# Recognizing a mixed surface on a cyanobacterial anti-sigma regulatory factor

A surface that sets leucines beside charged side chains poses two problems at once: a binder has to cover the hydrocarbon, yet leave each nearby charge with either water or a partner. This site on an anti-sigma regulatory factor from Cyanobacteriota is such a surface, and the binder is a helical miniprotein of 89 residues. All structures and binding effects described here come from computation, not experiment.

Target sequence: MRQRHLRVQSDLSVLTQIQRWFEDFCCQQKPLSVWSEDRRYCLKLAIAEGFSNAVRHAHRGRPLDTPIDLALLLYDDRLEIRIWDYGEPFDPETLEEPKPGTLRQGGYGWFLLRRLSDRVVYERCRDNRNCLIIEQGLDEQITKWEDFFKDE

Starting binder: MTLEELGEKFAKNANDENKREAIGLVNYLLTVLDVLPYVKDKELRKDIIEYGRAYAKEFEDLFKELGDYKASEDVKKLIDERFKPFEKQ

Predicted starting complex, target first:
């Protein structure tokens, strides 16, 4: 498993740093460097939405220096993007899906996240943190070729 | 005027908290604009635009709080222009 970690403050202005960090990882990892552009760009937006939720909602009322940890975890069959926050426990499965075409404000970006990736989970950890997990399978064409040739 | 230039204009006159908020809103909107050309699914594209417009409205409101109603209108016009090609589907 190849991985990379980043720790930032609860500060929306660092999103550009996070995006560059993600892009650098994708460029350095062979399965990701040949990803379709639409997949890579959708995950950039998923990261933006997930980070925004951590800062604007989970950490509302918390100090600027409250840490947000991020991780990229590349498995044989998928990429996981993890974002930890110190917010209160929250089960996004209790959210009501908005009506089609209805504008939603604030912390309900959960449904967009689910549209931008294969799977999204938000879970409570033992260390009093929440973890957002965004999962994206490798492209079918990439996975098939990697299985046959077993090239790192 | 670009989103980056509007962000810089806002930051020039804002307190530190509002400056950080505006930078974040600009960065999110730039991400939306980077992504839109690559999204082929019509329903997903519509959702992305809807969320982008909510973020843009927050940026407009920041300029209104400064009393810069022209810059607020400039944000709205820029976003309308930048989203227009992707709403014609």
């Amino acid at each position: 498993m190849r991985q990379r970690h980043l720790r930032v403050q609860s500060d929306l202005s660092v999103l550009t740093q996070i995006q560059r960090w993600f892009e650098d990882f994708c460029c350095q990892q062979k399965p990701l460097s040949v990803w379709s552009e639409d997949r890579r760009y959708c995950l950039k937006l998923a990261i933006a939405e997930g980070f925004s939720n951590a800062v604007r909602h989970a950490h509302r009322g918390r100090p600027l220096d409250t840490p947000i940890d991020l991780a990229l975890l590349l498995y044989d069959d998928r990429l996981e993007i993890r974002i930890w926050d110190y917010g209160e426990p929250f089960d996004p499965e209790t959210l009501e899906e908005p009506k089609p075409g209805t504008l939603r404000q604030g912390g309900y970006g959960w449904f967009l996240l689910r549209r931008l990736s294969d799977r999204v989970v938000y879970e409570r950890c033992r260390d009093n943190r929440n973890c957002l997990i965004i999962e994206q399978g490798l492209d079918e064409q990439i996975t098939k070729w990697e299985d046959f040739f077993k090239d790192e | 005027m670009t989103l980056e230039e509007l962000g810089e204009k806002f930051a020039k006159n804002a307190n530190d908290e509002n400056k950080r908020e505006a930078i974040g809103l600009v960065n999110y909107l730039l991400t939306v604009l980077d992504v839109l050309p690559y999204v082929k699914d019509k329903e997903l594209r519509k959702d992305i635009i809807e969320y982008g417009r909510a973020y843009a409205k927050e940026f407009e409101d920041l300029f209104k709080e400064l009393g810069d109603y022209k810059a607020s209108e400039d944000v709205k016009k820029l976003i309308d222009e930048r989203f227009k090609p992707f709403e014609k589907q």

The binder's helix 2 runs past target Ser13, Thr16, Leu45 and Tyr41, while its helix 3 reaches from target Arg115 to Arg56. Each round edits the template, meaning the best design so far.

## The end of helix 2 and the start of helix 3

Round 1 makes D34K+V39I. Binder Asp34 lies against target Tyr41, and Val39, in the binder's following loop, grazes target Cys42. Following these edits, predicted binding is reduced. The lysine and isoleucine keep the same neighbors, but binder Asp41 loses its salt bridge to target Arg115, and binder Leu44 leaves target Leu116. The cost may therefore be indirect.

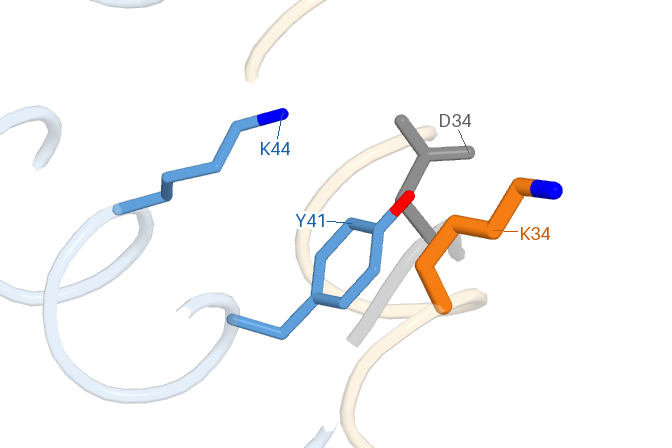
D34K beside target Tyr41 and Lys44, with the old side chain in gray, the new one in orange and target residues in blue. These views use one predicted model apiece and draw its polar contacts as dashes; the description keeps to bonds found in a majority of the models.

Round 2 tries V35W+E43W. Binder Val35 rests on target Tyr41 and Leu45, while binder Glu43 just reaches target Arg115. One would expect this variant to bind far more weakly than the template. No reliable placement emerges for it, so new contacts cannot be described. Plausibly, an indole ring does not fit the space that held the valine.

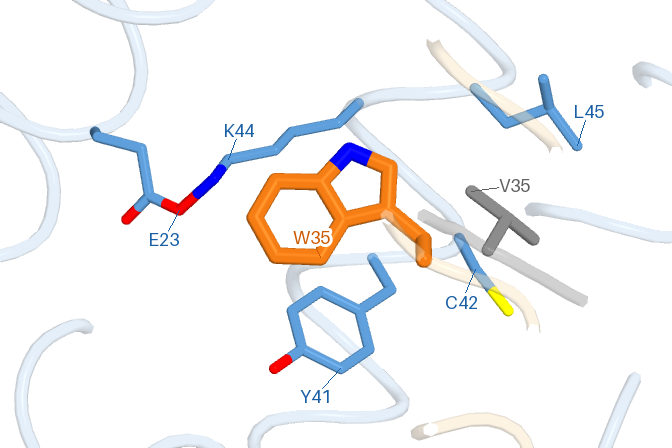
V35W among target Tyr41, Cys42, Lys44 and Leu45.

Round 3 introduces L44Y+D47E. Binder Leu44 contacts target Arg115 and Leu116, and binder Asp47 forms a salt bridge with the same arginine. Of template and variant, the better predicted binder is the template, by far. The glutamate preserves the bridge, but the tyrosine only brushes the arginine, which also loses its pairing with binder Asp41. Loss of the leucine's close fit is a likely cause.

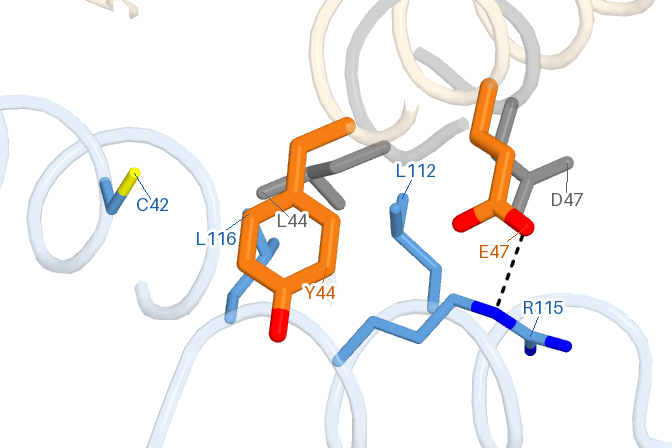
L44Y+D47E with target Cys42, Leu112, Arg115 and Leu116.

## Around target Arg56 and the Leu103 loop

Round 4 makes E50Q+E58D. Binder Glu50 lies on target Leu103, and binder Glu58 pairs with target Arg56. Following these edits, predicted binding is enhanced, and the variant becomes the template. The glutamine touches the target loop only lightly, while the aspartate keeps the salt bridge and adds a hydrogen bond to target Gln105. That bond may help, as may removing a charge beside a leucine; the two effects cannot be separated.

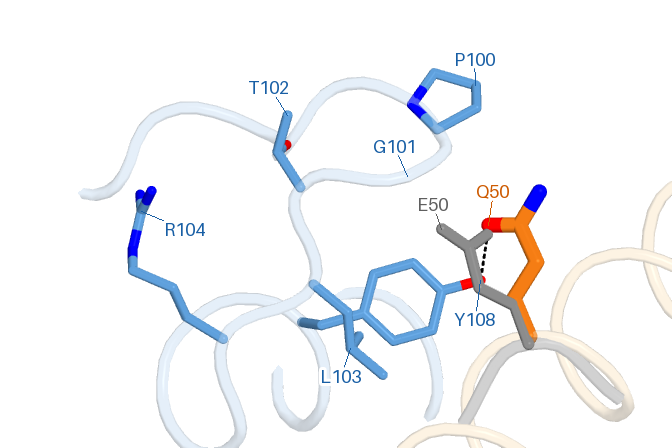
E50Q beside target Pro100, Gly101, Leu103 and Tyr108.

Round 5 tries L25F+E43D. Binder Leu25 skims target Leu12 and Arg56, and binder Glu43 skims target Arg115. One would expect much weaker binding than with the template. The phenylalanine settles against target Arg56, the aspartate stays marginal, and binder Tyr55 loses a hydrogen bond to target Glu49. The new ring may disturb this polar cluster, though the contacts hardly explain so large a drop.

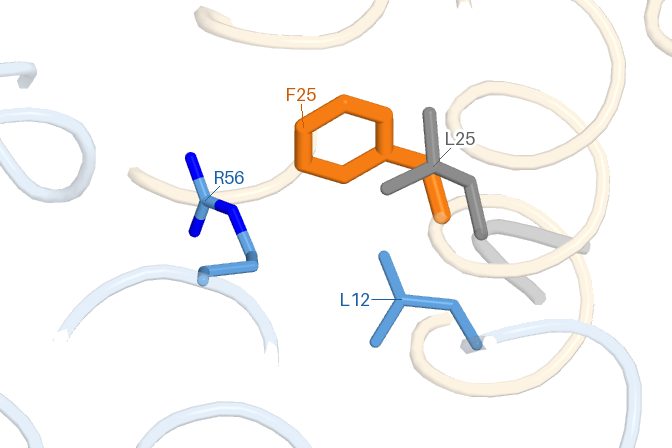
L25F near target Leu12 and Arg56.

Round 6 introduces I23Y+Q50K. Binder Ile23 rests on target Ser13, and binder Gln50 grazes target Pro100, Gly101 and Leu103. Of the two designs, the template is the better predicted binder. Both new side chains make only glancing contacts, and binder Arg20 comes away from target Ser13. Looser packing around that serine may be responsible.

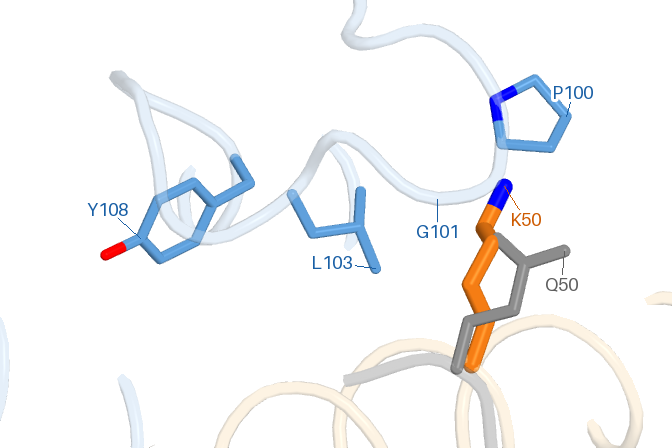
Q50K with target Pro100, Gly101, Leu103 and Tyr108.

Round 7 makes D47L+Y55F. Binder Asp47 pairs with target Arg115, and binder Tyr55 hydrogen-bonds to target Glu49 and Ser52. Following these edits, computed binding is essentially unaltered, and the template stays. The leucine lies against target Leu112 and Arg115, and the phenylalanine against target Ser52 and Gly106. Packing appears to compensate for the polar bonds given up, which carry their own cost in displaced water.

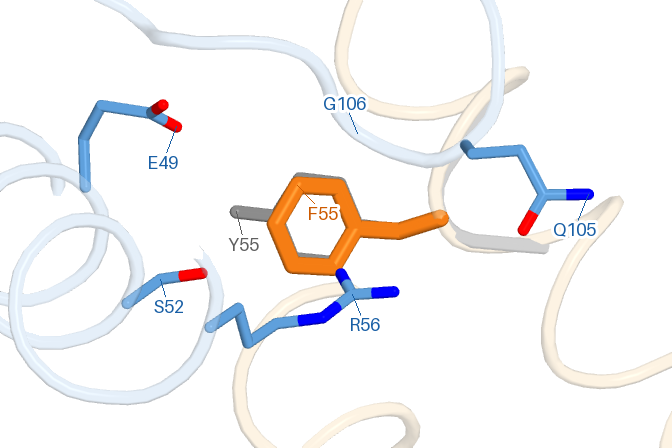
Y55F among target Glu49, Ser52, Arg56 and Gly106.

Round 8 tries Y55E+D58Y, replacing the same tyrosine along with binder Asp58, the partner of target Arg56 and Gln105. One would expect the variant to bind more weakly than the template. The glutamate takes over the salt bridge to the arginine, but the new tyrosine finds no lasting contact. A relocated charge seemingly cannot make up for the ring and hydrogen bonds lost.

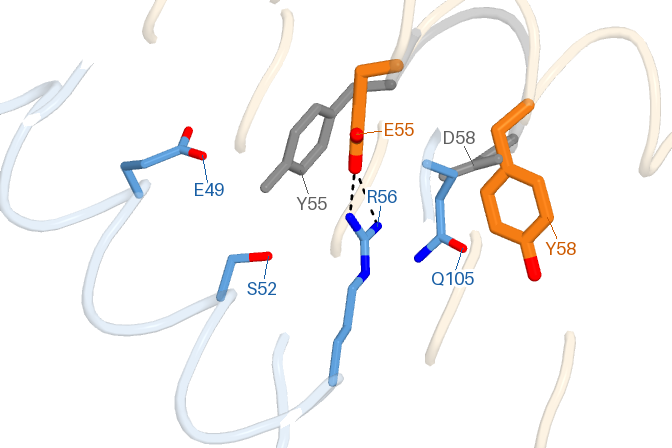
Y55E+D58Y with target Glu49, Ser52, Arg56 and Gln105.

## Along the target helix bearing Tyr41 and Leu45

Round 9 introduces G24Q+I48W. Binder Gly24 lies just within reach of target Leu12, Ser13 and Leu15, and binder Ile48 rests on target Leu45. Of the two designs, the template is predicted to bind far better. The variant has no dependable docked structure. Both edits add considerable volume facing the target, so crowding is a reasonable guess.

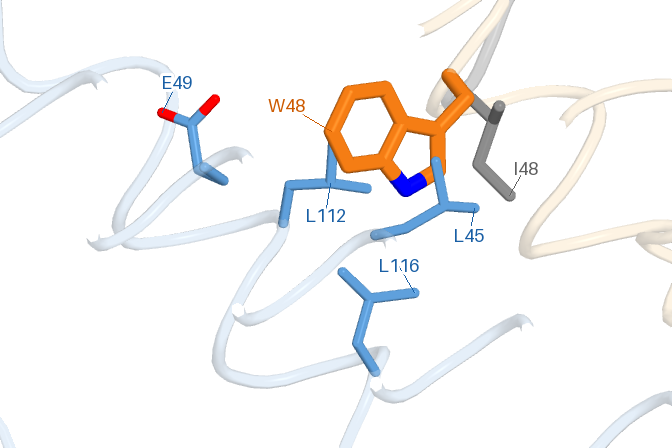
I48W among target Leu45, Glu49, Leu112 and Leu116.

Round 10 makes Y38S+Y55S. Binder Tyr38 covers target Glu37, Asp38 and Tyr41, hydrogen-bonding to the first, while binder Tyr55 bonds to target Glu49 and Ser52. Following these edits, modelled binding is reduced. Binder Ser38 hydrogen-bonds to target Asp38 and touches target Phe149, but binder Ser55 has no steady partner. Serine keeps a hydroxyl, yet probably lacks the reach needed at position 55.

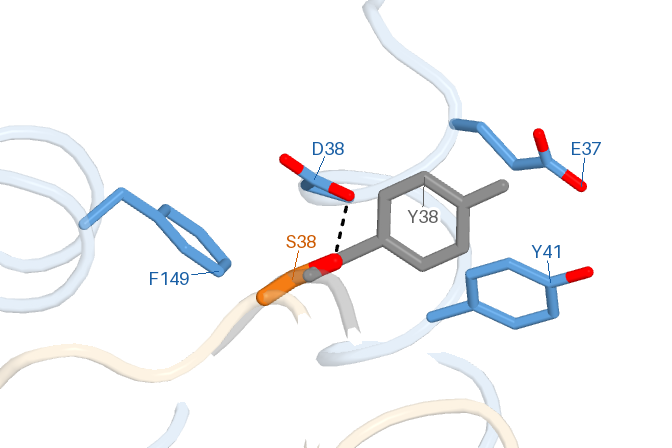
Y38S beside target Glu37, Asp38, Tyr41 and Phe149.

Round 11 tries V32A+V35A. Binder Val32 grazes target Leu45, and binder Val35 contacts both that leucine and target Tyr41. One would expect the variant to bind more tightly than the template, and it is carried forward. Binder Ala32 now sits against the leucine, binder Ala35 retains the tyrosine, and binder Tyr55 gains contact with target Arg56. Alanine favors a helix more than valine does, and its smaller size may let the proteins settle closer.

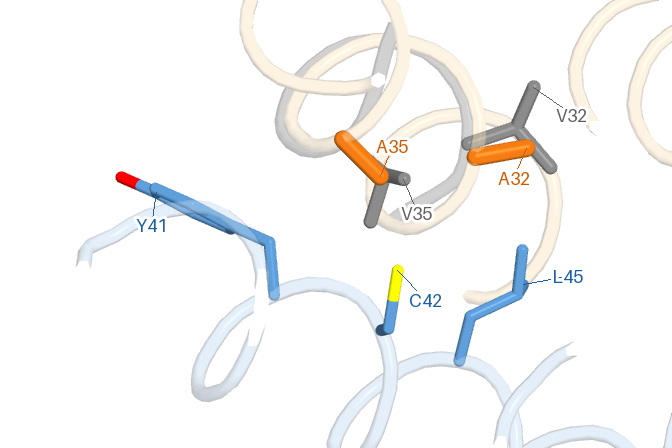
V32A+V35A facing target Tyr41, Cys42 and Leu45.

## The aromatic residues of helix 3 and the flanks of the site

Round 12 introduces G24E+Y51F. Binder Gly24 skims target Leu12, Ser13 and Leu15, and binder Tyr51 lies on target Leu103, Gly109 and Leu112. Of the two designs, the better predicted binder is the template, by a wide margin. The glutamate bonds to target Ser52 and Arg56, and the phenylalanine stays well surrounded. However, the binder shifts, and its Arg20 and Ile23 leave target Ser13. A long side chain at position 24 may force a poorer overall fit, consistent with round 9.

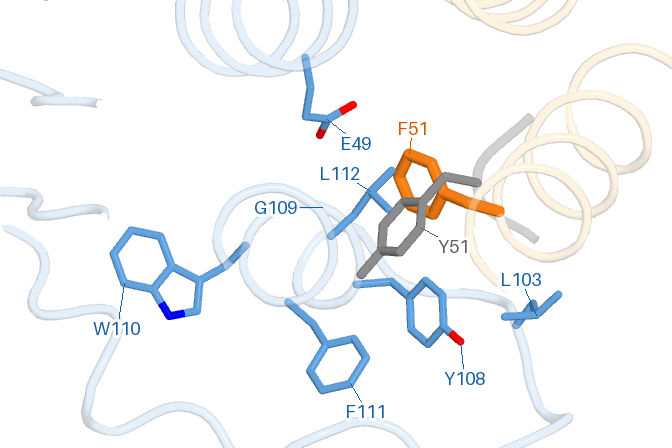
Y51F among target Glu49, Leu103, Tyr108, Gly109 and Leu112.

Round 13 makes A35K+Y55H. Binder Ala35 touches target Tyr41, and binder Tyr55 engages target Glu49, Ser52 and Arg56. Following these edits, predicted binding is reduced. The lysine still meets target Tyr41, but the histidine makes only faint contacts, and the binder moves, drawing its Arg20 away from target Asp11 and Ser13. Extra length at 35 or the smaller ring at 55 could be the cause.

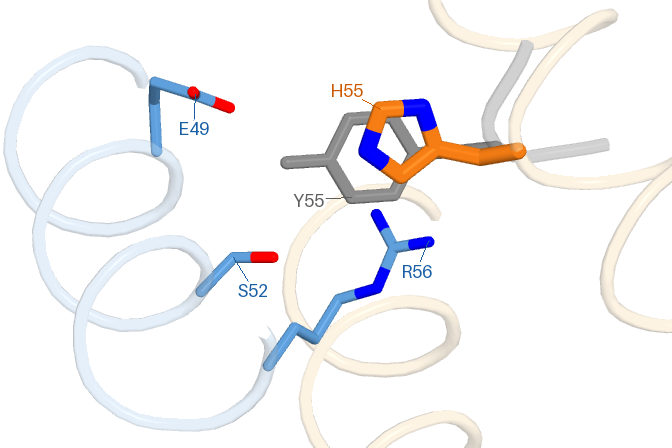
Y55H with target Glu49, Ser52 and Arg56.

Round 14 tries E21D+K40W. In the template, binder Glu21 only brushes target Leu12, and binder Lys40, in the loop, has no steady partner. One would expect this variant to bind more weakly. The aspartate pairs with target Arg56 and Arg60, and the tryptophan hydrogen-bonds to target Asp38. These gains come with a displaced binder, whose Arg20 loses target Asp11 and Ser13 and whose Asn27 loses its bond to target Thr16. The exchange appears unfavorable.

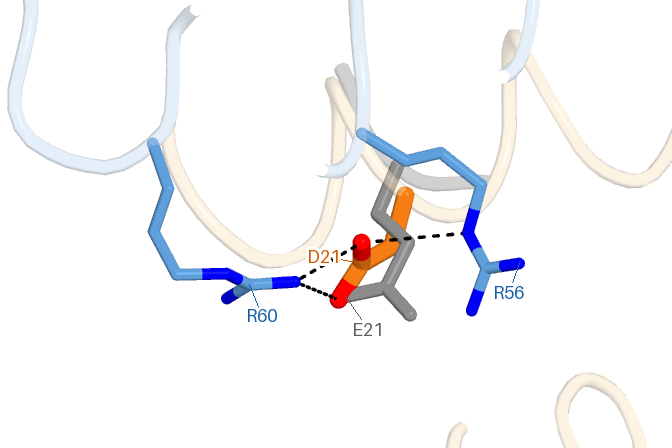
E21D near target Arg56 and Arg60, with the old binder superimposed on the new pose.

## The middle of helix 2 and its neighbors on helix 3

Round 15 introduces A35R+L44Y. Binder Ala35 rests on target Tyr41, and binder Leu44 on target Arg115 and Leu116. Of the two designs, the template is much the better predicted binder. The arginine keeps the alanine's partner, while the tyrosine meets target Cys42 and Trp145 and bonds to the backbone of target Arg115. The binder again slides off target Ser13, suggesting that the larger residues fit only by moving it.

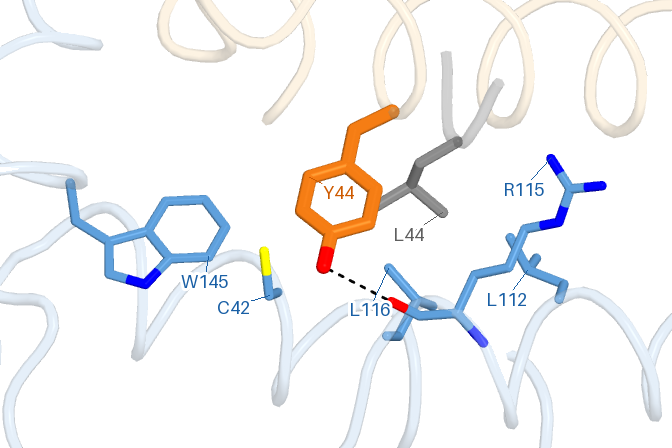
L44Y among target Cys42, Arg115, Leu116 and Trp145.

Round 16 makes T31L+Q50F. Binder Thr31 contacts target Lys44 and Leu45, and binder Gln50 now lies on target Leu103. Following these edits, predicted binding is about the same, so the template is retained. The leucine adds target Tyr41, and the phenylalanine turns to target Pro98 and Thr102. Lost packing elsewhere, including that of binder Ala32 on target Leu45, may offset these additions.

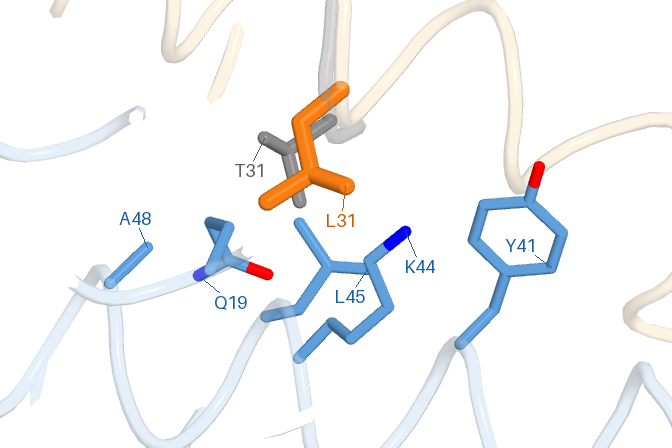
T31L beside target Gln19, Tyr41, Lys44 and Leu45.

Round 17 tries A35Y+L44Y, again replacing the alanine on target Tyr41 and the leucine on target Arg115 and Leu116. One would expect far weaker binding than with the template. Binder Tyr35 touches target Tyr41 and Cys42, while binder Tyr44 trades the leucine's partners for target Phe148. The binder shifts away from target Asp11 and Ser13, so excess bulk is again the likely explanation.

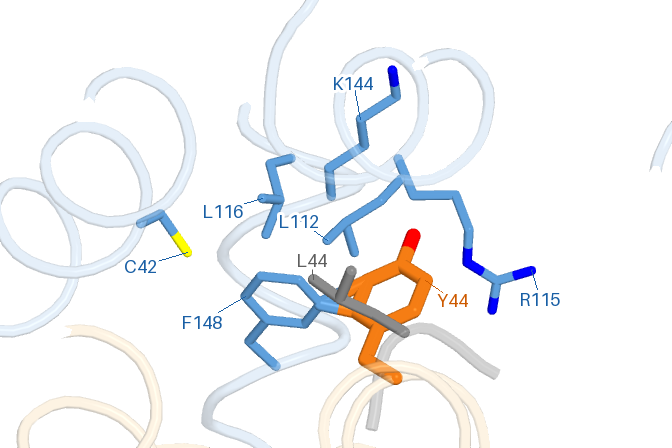
L44Y with target Cys42, Arg115, Leu116 and Phe148.

Round 18 introduces N27K+D34K. Binder Asn27 touches target Leu15 and hydrogen-bonds to target Thr16, and binder Asp34 rests on target Tyr41. Of the two designs, neither is predicted to bind appreciably better, and the template stays. The lysines preserve those contacts, and binder Lys27 adds a bond to the backbone of target Ser13, although some packing is lost elsewhere. D34K is thus tolerated in this setting and may not explain round 1 on its own.

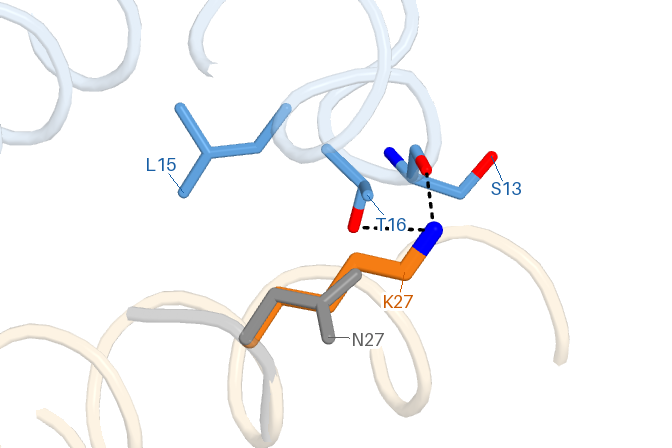
N27K beside target Ser13, Leu15 and Thr16.

## The interface as a whole

The best design by prediction is E50Q+E58D+V32A+V35A, carrying the edits of rounds 4 and 11. Its interface is modelled with confidence, and it is expected to bind better than the starting design.

Final binder: MTLEELGEKFAKNANDENKREAIGLVNYLLTALDALPYVKDKELRKDIIQYGRAYAKDFEDLFKELGDYKASEDVKKLIDERFKPFEKQ

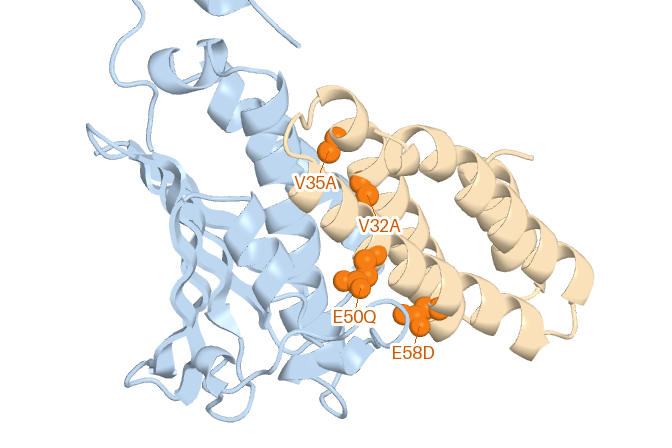
The whole final complex, with the target in pale blue, the binder in pale orange and the side chains that differ from the start as orange spheres.

Because every edit comes in a pair, preferences at single positions remain inferences. Over target Tyr41, Leu45 and Leu116, the predictions favor compact aliphatic side chains: alanine at binder positions 32 and 35, leucine at 44 and isoleucine at 48. They also favor keeping binder Gly24. Binder Tyr28, Tyr38 and Tyr51 supply broad aromatic contacts around these residues, though the first is never varied.

Near target Ser52 and Arg56, the predictions favor a six-membered ring at binder position 55, either tyrosine or, alongside D47L, phenylalanine. They prefer aspartate at 58 together with an uncharged residue at 50. Binder positions 27, 31, 34 and 47 accept some substitutions that preserve their target partners.

The predictions disfavor bulky residues at binder positions 24, 25, 35 and 48, tyrosine at 44, and glutamate, serine or histidine at 55. They also disfavor edits that shift the binder and pull its Arg20 and Ile23 away from the target's Asp11 and Ser13 patch, even when the new arrangement offers fresh salt bridges and hydrogen bonds.